Scientist: The target is a HicB family protein from Desulfovibrionaceae.

Its sequence is: MYYYFAQFHPDEEKPEIYNVSFPDLPGCVTFGTGLDDAMTQAMDALTGYLEVEMERGEEIPSPSDMETAKAKAEAENRELEIPPHEGTLYLLVPADPKPEPFMRLNISMQPRLVAMIDRRAKECGMTRSGLLAAAAREYMARPVEA

The starting minibinder is: GIWNLTMRNLATGEVQRAEVDIDDPDEEVDFIVEPGRYIIELAREVDGRWLIVLARVLFPANFTDAEQRRKALRWALRRARARARKLAQ

A model of the two together, with the target as the first chain:
């Protein structure tokens, strides 16, 4: 079970809409109509975000406490020129992700290539397995004639 | 500066690509935003090193309002561009 604070920010155009973001989890965003729906969507978005991160082998950021998460959100809102709103809430959102289990594979690669992979993975904050999976997904998205 | 933007649908593997100027806060991206789970990546190589900002936009499968999905994407991109500007400094 994971818990992260989220910003629930009322929409300027449709006041019944809350725009939801997670200060510790870049780009984990959703929205909902009314607070109950927005919380349901936030739980689903957080669960899916964590499942994707775990399945890709990427590092999961540690959750901040409320004060830190609020400070991050407010700083980002200022940078994005998002006006403050008196109805903005900071709520703790639970999730229980169930990622697909990993398979163990035995592969052979040239040692220099492995070293290059490990260096780039470290620079990007990922594991060896994570970088290889990301590269494979990218390549599989290309047309086969390439 | 100019960064490479990709948005990948995690269920289908479909990828949409654009080049974006992270210093232009009003630049819009004409991506298709059907319901689904997506990973967004802003990336640029600087001095032999990759600068990467990830954003994940997750729309539940039962979400039907395309206008709100576009707003969520726009919101995610504003945040990703701001982080990219900080990383580039």
């Amino acid at each position: 079970m994971y818990y992260y604070f989220a910003q629930f920010h009322p929409d300027e155009e449709k006041p019944e809409i809350y725009n939801v973001s997670f200060p510790d989890l870049p780009g984990c965003v959703t929205f909902g109509t009314g607070l109950d729906d927005a919380m349901t969507q936030a739980m689903d978005a957080l669960t899916g975000y964590l499942e994707v991160e775990m399945e890709r082998g990427e590092e999961i950021p540690s959750p901040s406490d409320m004060e830190t998460a609020k400070a991050k959100a407010e700083a980002e809102n200022r940078e994005l020129e998002i006006p403050p709103h008196e109805g903005t809430l900071y709520l703790l959102v639970p999730a229980d992700p169930k990622p697909e289990p990993f398979m163990r594979l035995n592969i052979s690669m040239q040692p220099r290539l492995v070293a290059m992979i490990d260096r780039r993975a470290k620079e990007c904050g990922m594991t060896r397995s994570g970088l290889l999976a990301a590269a494979a997904r990218e390549y599989m998205a290309r047309p086969v004639e390439a | 500066g100019i960064w490479n933007l990709t948005m990948r649908n995690l269920a289908t593997g479909e990828v949409q690509r654009a080049e974006v100027d992270i210093d232009d806060p009003d630049e819009e991206v004409d991506f298709i935003v059907e319901p689904g789970r997506y990973i967004i990546e802003l990336a640029r190589e600087v001095d032999g090193r990759w600068l990467i900002v990830l954003a994940r936009v997750l729309f539940p499968a039962n979400f039907t309002d395309a206008e709100q999905r576009r707003k969520a994407l726009r919101w995610a991109l504003r945040r990703a561009r701001a982080r990219a500007r900080k990383l580039a400094q």

What does the site look like?

Colleague: It includes a target strand running from C28 to F31, a helix spanning D37 to R56, and a patch around E76 and L80. The starting binder has no reliably predicted placement. All the structures and binding effects we discuss are computed, not measured.

Scientist: What happens with V57G in the binder's fourth strand, plus K71V and R79A in its helix?

Colleague: Predicted affinity is lower, so the start remains our baseline, the design each step builds on. Neither version docks convincingly, so contacts cannot explain the drop.

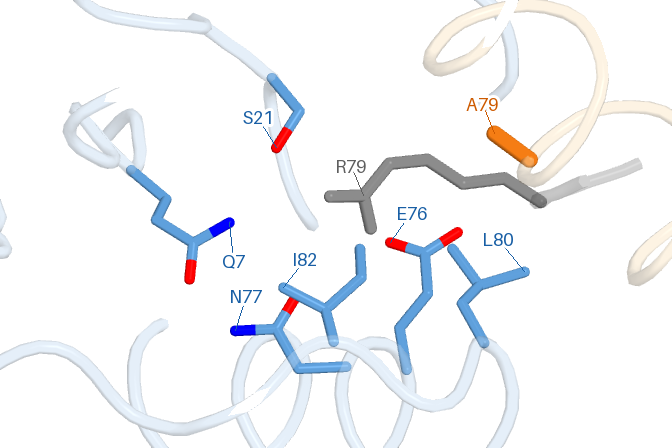
R79A is shown with target S21, E76 and L80, with the old side chain gray, the new one orange and target residues blue. Dashes in these pictures mark polar contacts in a single prediction; some don't hold up in repeat predictions, and the text doesn't count them.

Scientist: And R17N in the second strand with R56K in the fourth?

Colleague: Predicted affinity is about the same, and the baseline stays. Lysine preserves the positive charge at binder position 56, and the placement remains uncertain.

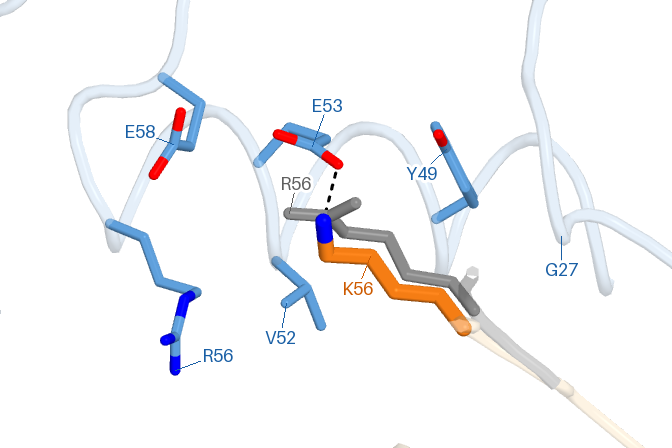
Binder edit R56K is shown with target Y49, V52 and E53.

Scientist: What about I39F in the third strand, R56Y, and F63K in a loop?

Colleague: The modelled interface improves greatly, and this becomes the baseline. Binder Y56 forms backbone hydrogen bonds with target G27 and V29 and nestles against C28, A45, G48 and Y49. Binder F39 rests on target V52 and R56, while binder K63 only grazes T33 and D37. The aromatic rings plausibly suit the nonpolar parts of the target helix, though no edit can take sole credit.

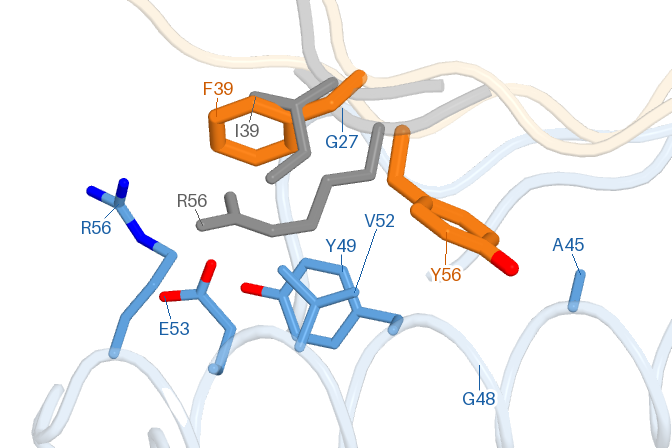
R56Y and I39F are shown with target G27, A45, G48, Y49 and V52.

Scientist: How does Y56K fare alongside R83Q in the helix?

Colleague: That design is expected to be a much weaker binder, so we leave it. Lysine retains the backbone bond to target G27 but loses the one to V29, and of its packing partners only G48 remains. Binder position 83 touches target P26 either way. A flexible, charged chain probably substitutes poorly for the broad ring.

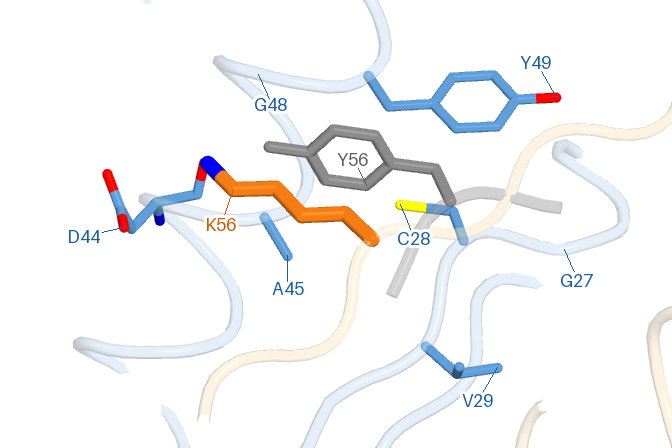
Y56K is shown with target G27, V29, A45, G48 and Y49.

Scientist: Suppose the step is T64W in the loop, with Q68M and R79T in the helix?

Colleague: Predicted affinity is far lower, and nothing carries forward. Binder positions 64 and 68 keep their partners, but threonine at 79 gives up the salt bridge to target E76 and scarcely reaches L80. Losing that charge pair is a plausible cause, although the bulky tryptophan may contribute.

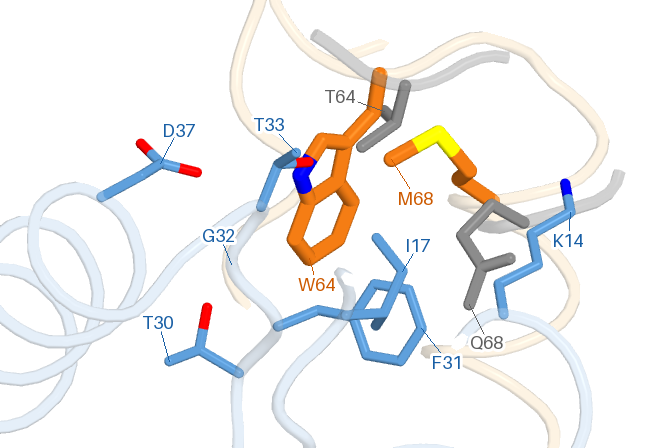
Q68M and T64W are shown with target I17 and F31.

Scientist: What do W50R and L58F do, both in the fourth strand?

Colleague: The modelled interface deteriorates sharply, so the baseline holds. Binder L58 fits against target T30, Q41, D44 and A45. Phenylalanine keeps the backbone bonds but loses the packing with T30 and A45, and the salt bridge from binder R37 to target D44 disappears. The ring may be too bulky here. A new salt bridge from binder R50 to target E138 does not compensate.

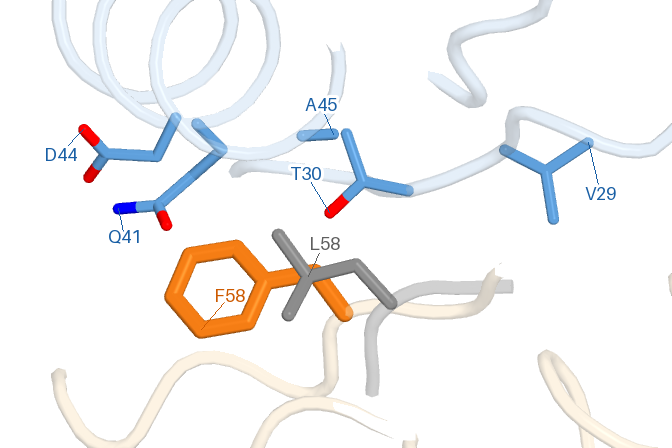
L58F is shown with target T30, Q41, D44 and A45.

Scientist: And A55L in that strand, paired with Q68M?

Colleague: Predicted affinity is higher, and both edits join the baseline. The contacts offer little explanation: binder L55 only brushes target G27, and M68 meets target I17 and F31 just as glutamine does. Binder R8 no longer sits close to target R137, which might relieve repulsion between positive charges.

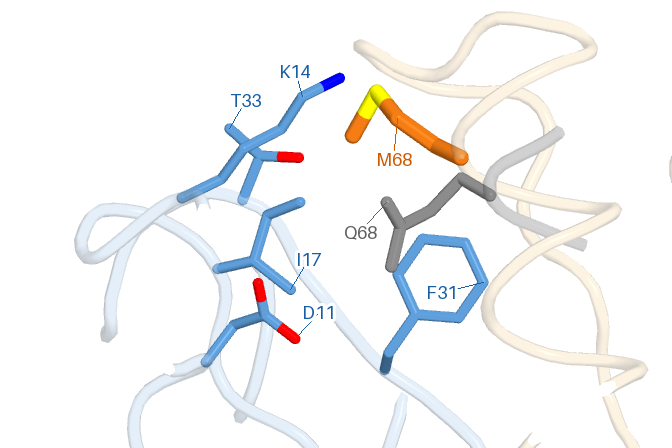
Q68M is shown with target K14, I17 and F31.

Scientist: How about V46R in the third strand and V57M in the fourth?

Colleague: This is expected to be a weaker binder, and it is set aside. Binder position 46 has no lasting target contact. Methionine at 57 reaches beyond target V29 to T30 and F31, but binder N62 loses its hydrogen bond to target D37. The larger side chain may shift the neighboring loop.

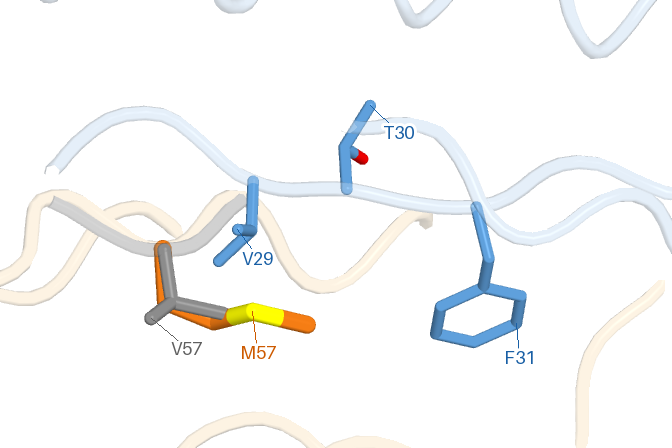
V57M is shown with target V29, T30 and F31.

Scientist: What comes of R8I in the first strand, with E67A and R79L in the helix?

Colleague: The modelled interface deteriorates, leaving the baseline in place. Binder positions 8 and 67 have little or no contact. Leucine at 79 still touches target L80 but cannot form a salt bridge with E76. Together with the threonine variant, this suggests the positive charge matters, though neither step isolates it.

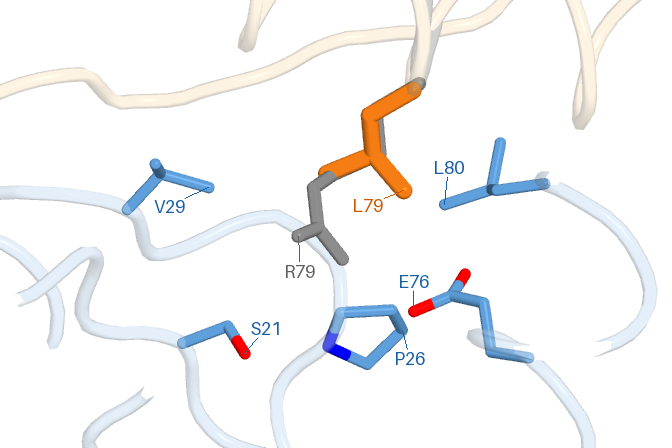
R79L is shown with target V29, E76 and L80.

Scientist: What if Y56Q, L58F and K63D come together?

Colleague: Predicted affinity is much lower, so none is kept. Binder Q56 preserves the backbone pairing but loses target G48 and Y49. Binder F58 loses the backbone bond to target V29 and most of leucine's packing, while D63 lets go of target T33. Poorer packing against the target helix is a likely cause.

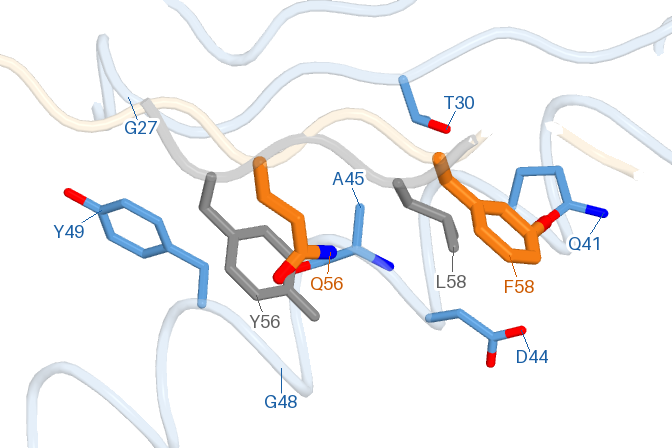
Y56Q and L58F are shown with target Q41, A45, G48 and Y49.

Scientist: And K63M with the helix edit A80I?

Colleague: The result is expected to be a stronger binder and becomes the baseline. Binder position 63 trades its contacts with target T33 for packing against F31, whose aromatic ring suits a nonpolar methionine. Binder F59 also meets that ring, while T64 and M68 leave it, and binder L55 and Y56 gain target V29 and C28, respectively. Binder I80 makes no persistent target contact, but could help indirectly.

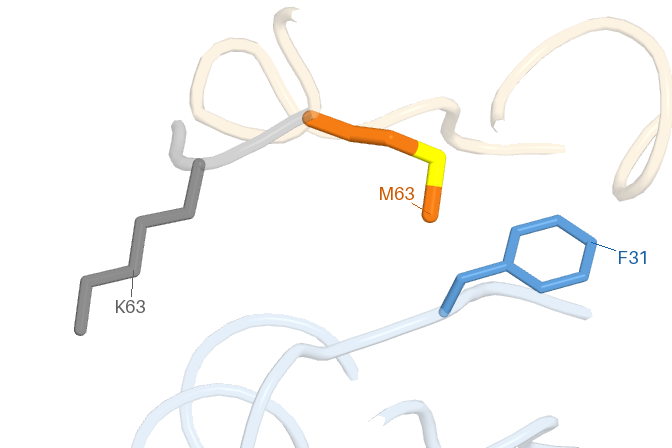
K63M is shown beside target F31, with the old binder laid onto the new pose.

Scientist: What follows from N9D in the first strand, plus A72G and A82L in the helix?

Colleague: Predicted affinity hardly moves, so the baseline stands. Binder L82 settles against target E79 and L80, whereas glycine at 72 nearly loses target F31. Binder position 9 stays out of contact. Gains and losses might cancel, or each might matter little.

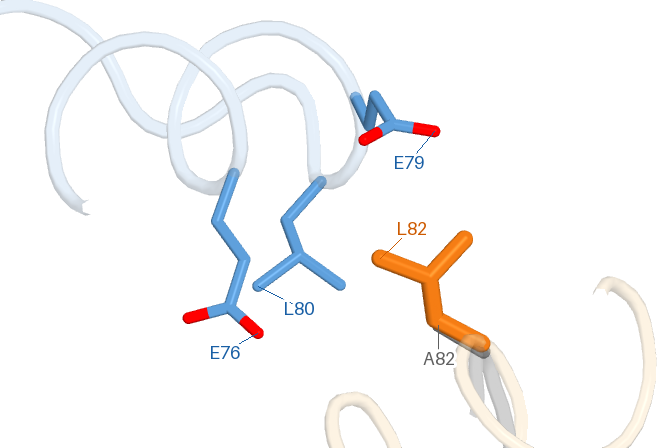
A82L is shown with target E76, E79 and L80.

Scientist: How does A82L do with R49E in the fourth strand and L87A in the helix?

Colleague: The modelled interface is about as good as before, and the edits are not adopted. Binder L82 again meets target E79 and L80, while binder positions 49 and 87 have no regular partners. The added packing seems to bring little.

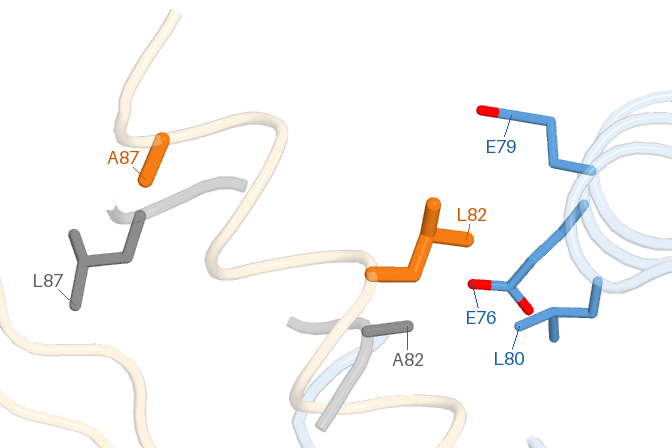
A82L and L87A are shown with target E76, E79 and L80.

Scientist: What about L55I, L58F and A82L?

Colleague: Predicted affinity is far lower, and we keep the baseline. Binder I55 retains target G27 and V29, and L82 makes its familiar contacts. Binder F58 holds its backbone bonds, but its packing shrinks to target A45 alone. Binder R37 loses target D44 again, and R83 loses its hydrogen bond to target P26. Phenylalanine is the leading suspect.

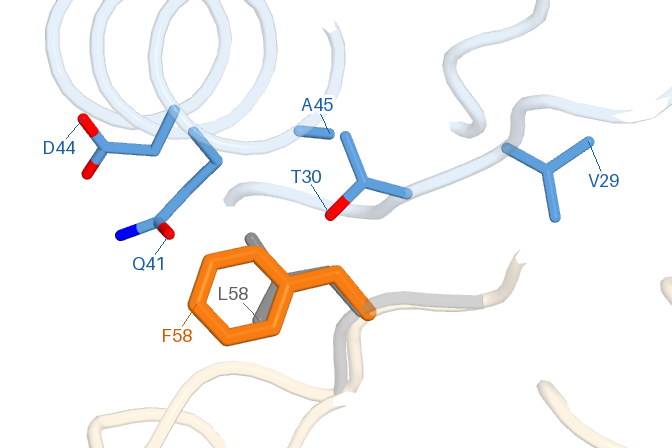
L58F is shown with target V29, T30, D44 and A45.

Scientist: And A82L with the loop edit E27Q?

Colleague: Expected binding is essentially unchanged, as is the baseline. Binder position 27 does not engage the target, so this is a fairly clean look at L82. Its contact with target E79 and L80 again brings no evident benefit.

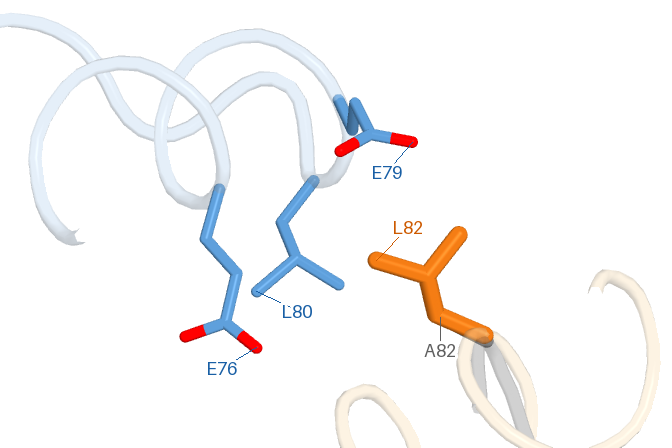
A82L is shown near target E76, E79 and L80.

Scientist: What happens when Y56Q and L58F accompany N62D in the loop?

Colleague: The modelled interface deteriorates severely, and the edits are dropped. Binder positions 56 and 58 lose their backbone bonds to target G27, V29 and T30, along with much of their packing. At binder position 62, a hydrogen bond to target D37 gives way to neighboring negative charges, which probably repel.

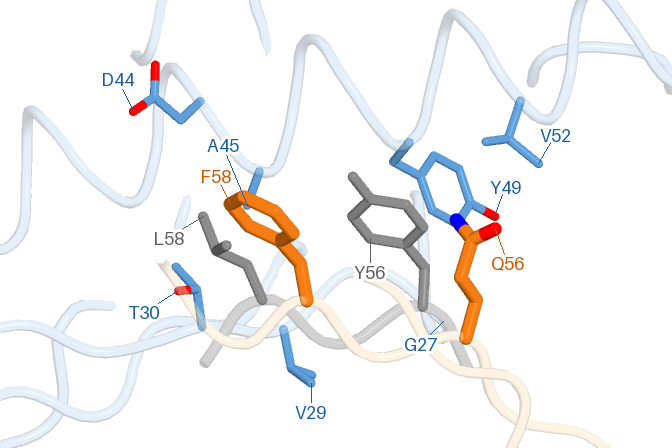
Y56Q and L58F are shown with target V29, D44, A45 and V52.

Scientist: How do R8L, V57I and A72L fare?

Colleague: Predicted affinity is lower, so the baseline remains. Binder L8 has no stable contact. Binder I57 adds contact with target F31 and L72 stays against that ring, but binder M63 loses it. Larger side chains may crowd this spot, which would also fit the V57M result.

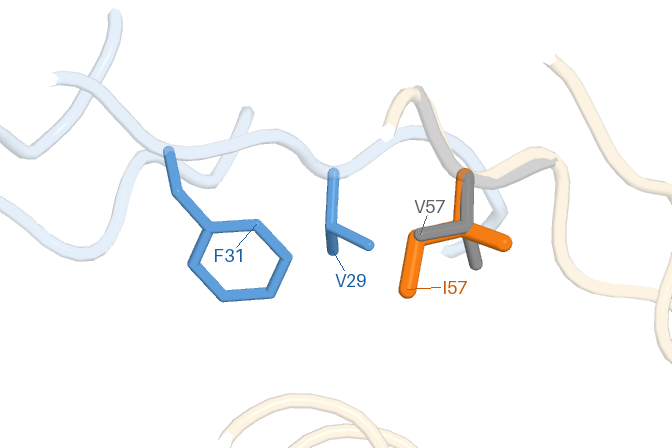
V57I is shown with target V29 and F31.

Scientist: And L58P with W75L in the helix?

Colleague: That is expected to be a far weaker binder, and it is not retained. Proline lacks a backbone amide hydrogen, consistent with the lost bond to target V29, and packing with Q41 and D44 goes too. Binder W75 spans target N19, V29 and F31, whereas leucine reaches only N19. Either edit could be costly.

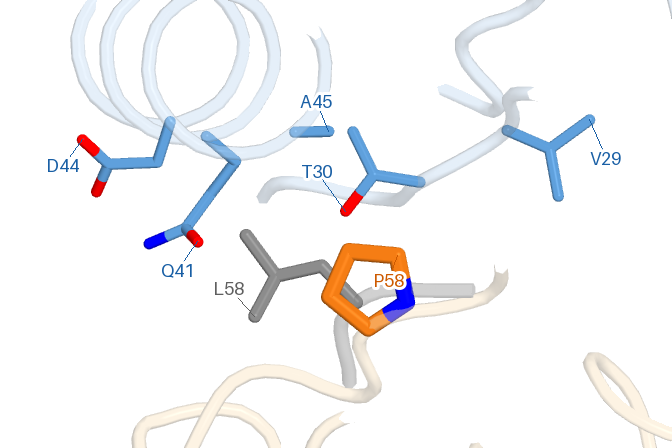
L58P is shown with target V29, T30, Q41, D44 and A45.

Scientist: Which design comes out best overall?

Colleague: The baseline carrying I39F, A55L, R56Y, F63M, Q68M and A80I relative to the start. Its predicted affinity is far higher, and its interface is modelled with confidence.

Its sequence is: GIWNLTMRNLATGEVQRAEVDIDDPDEEVDFIVEPGRYFIELAREVDGRWLIVLLYVLFPANMTDAEMRRKALRWALRRIRARARKLAQ

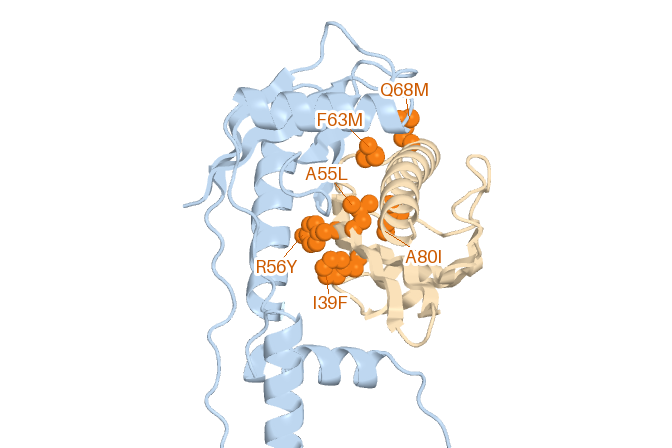
The whole final complex is shown with the target pale blue, the binder pale orange and side chains that differ from the start as orange spheres.

Scientist: So what does this target want from a binder?

Colleague: The predictions favor a binder strand that hydrogen-bonds along target G27, V29 and T30, with tyrosine at 56 and leucine at 58 against the target helix and phenylalanine at 39 farther along it. They favor nonpolar company for target F31, supplied by binder F59, P60, M63, A72 and W75. Around that core, binder R37, K71, R79 and K86 pair with target D44, D11, E76 and E79, respectively, and neutral N62 hydrogen-bonds to target D37.

Because the edits come in groups, individual preferences are inferences. Still, the predictions argue against phenylalanine or proline at binder position 58, lysine or glutamine at 56, larger side chains than valine at 57, removing the positive charge at 79, and placing an acid beside target D37. Extra packing at binder position 82 offers no clear predicted gain.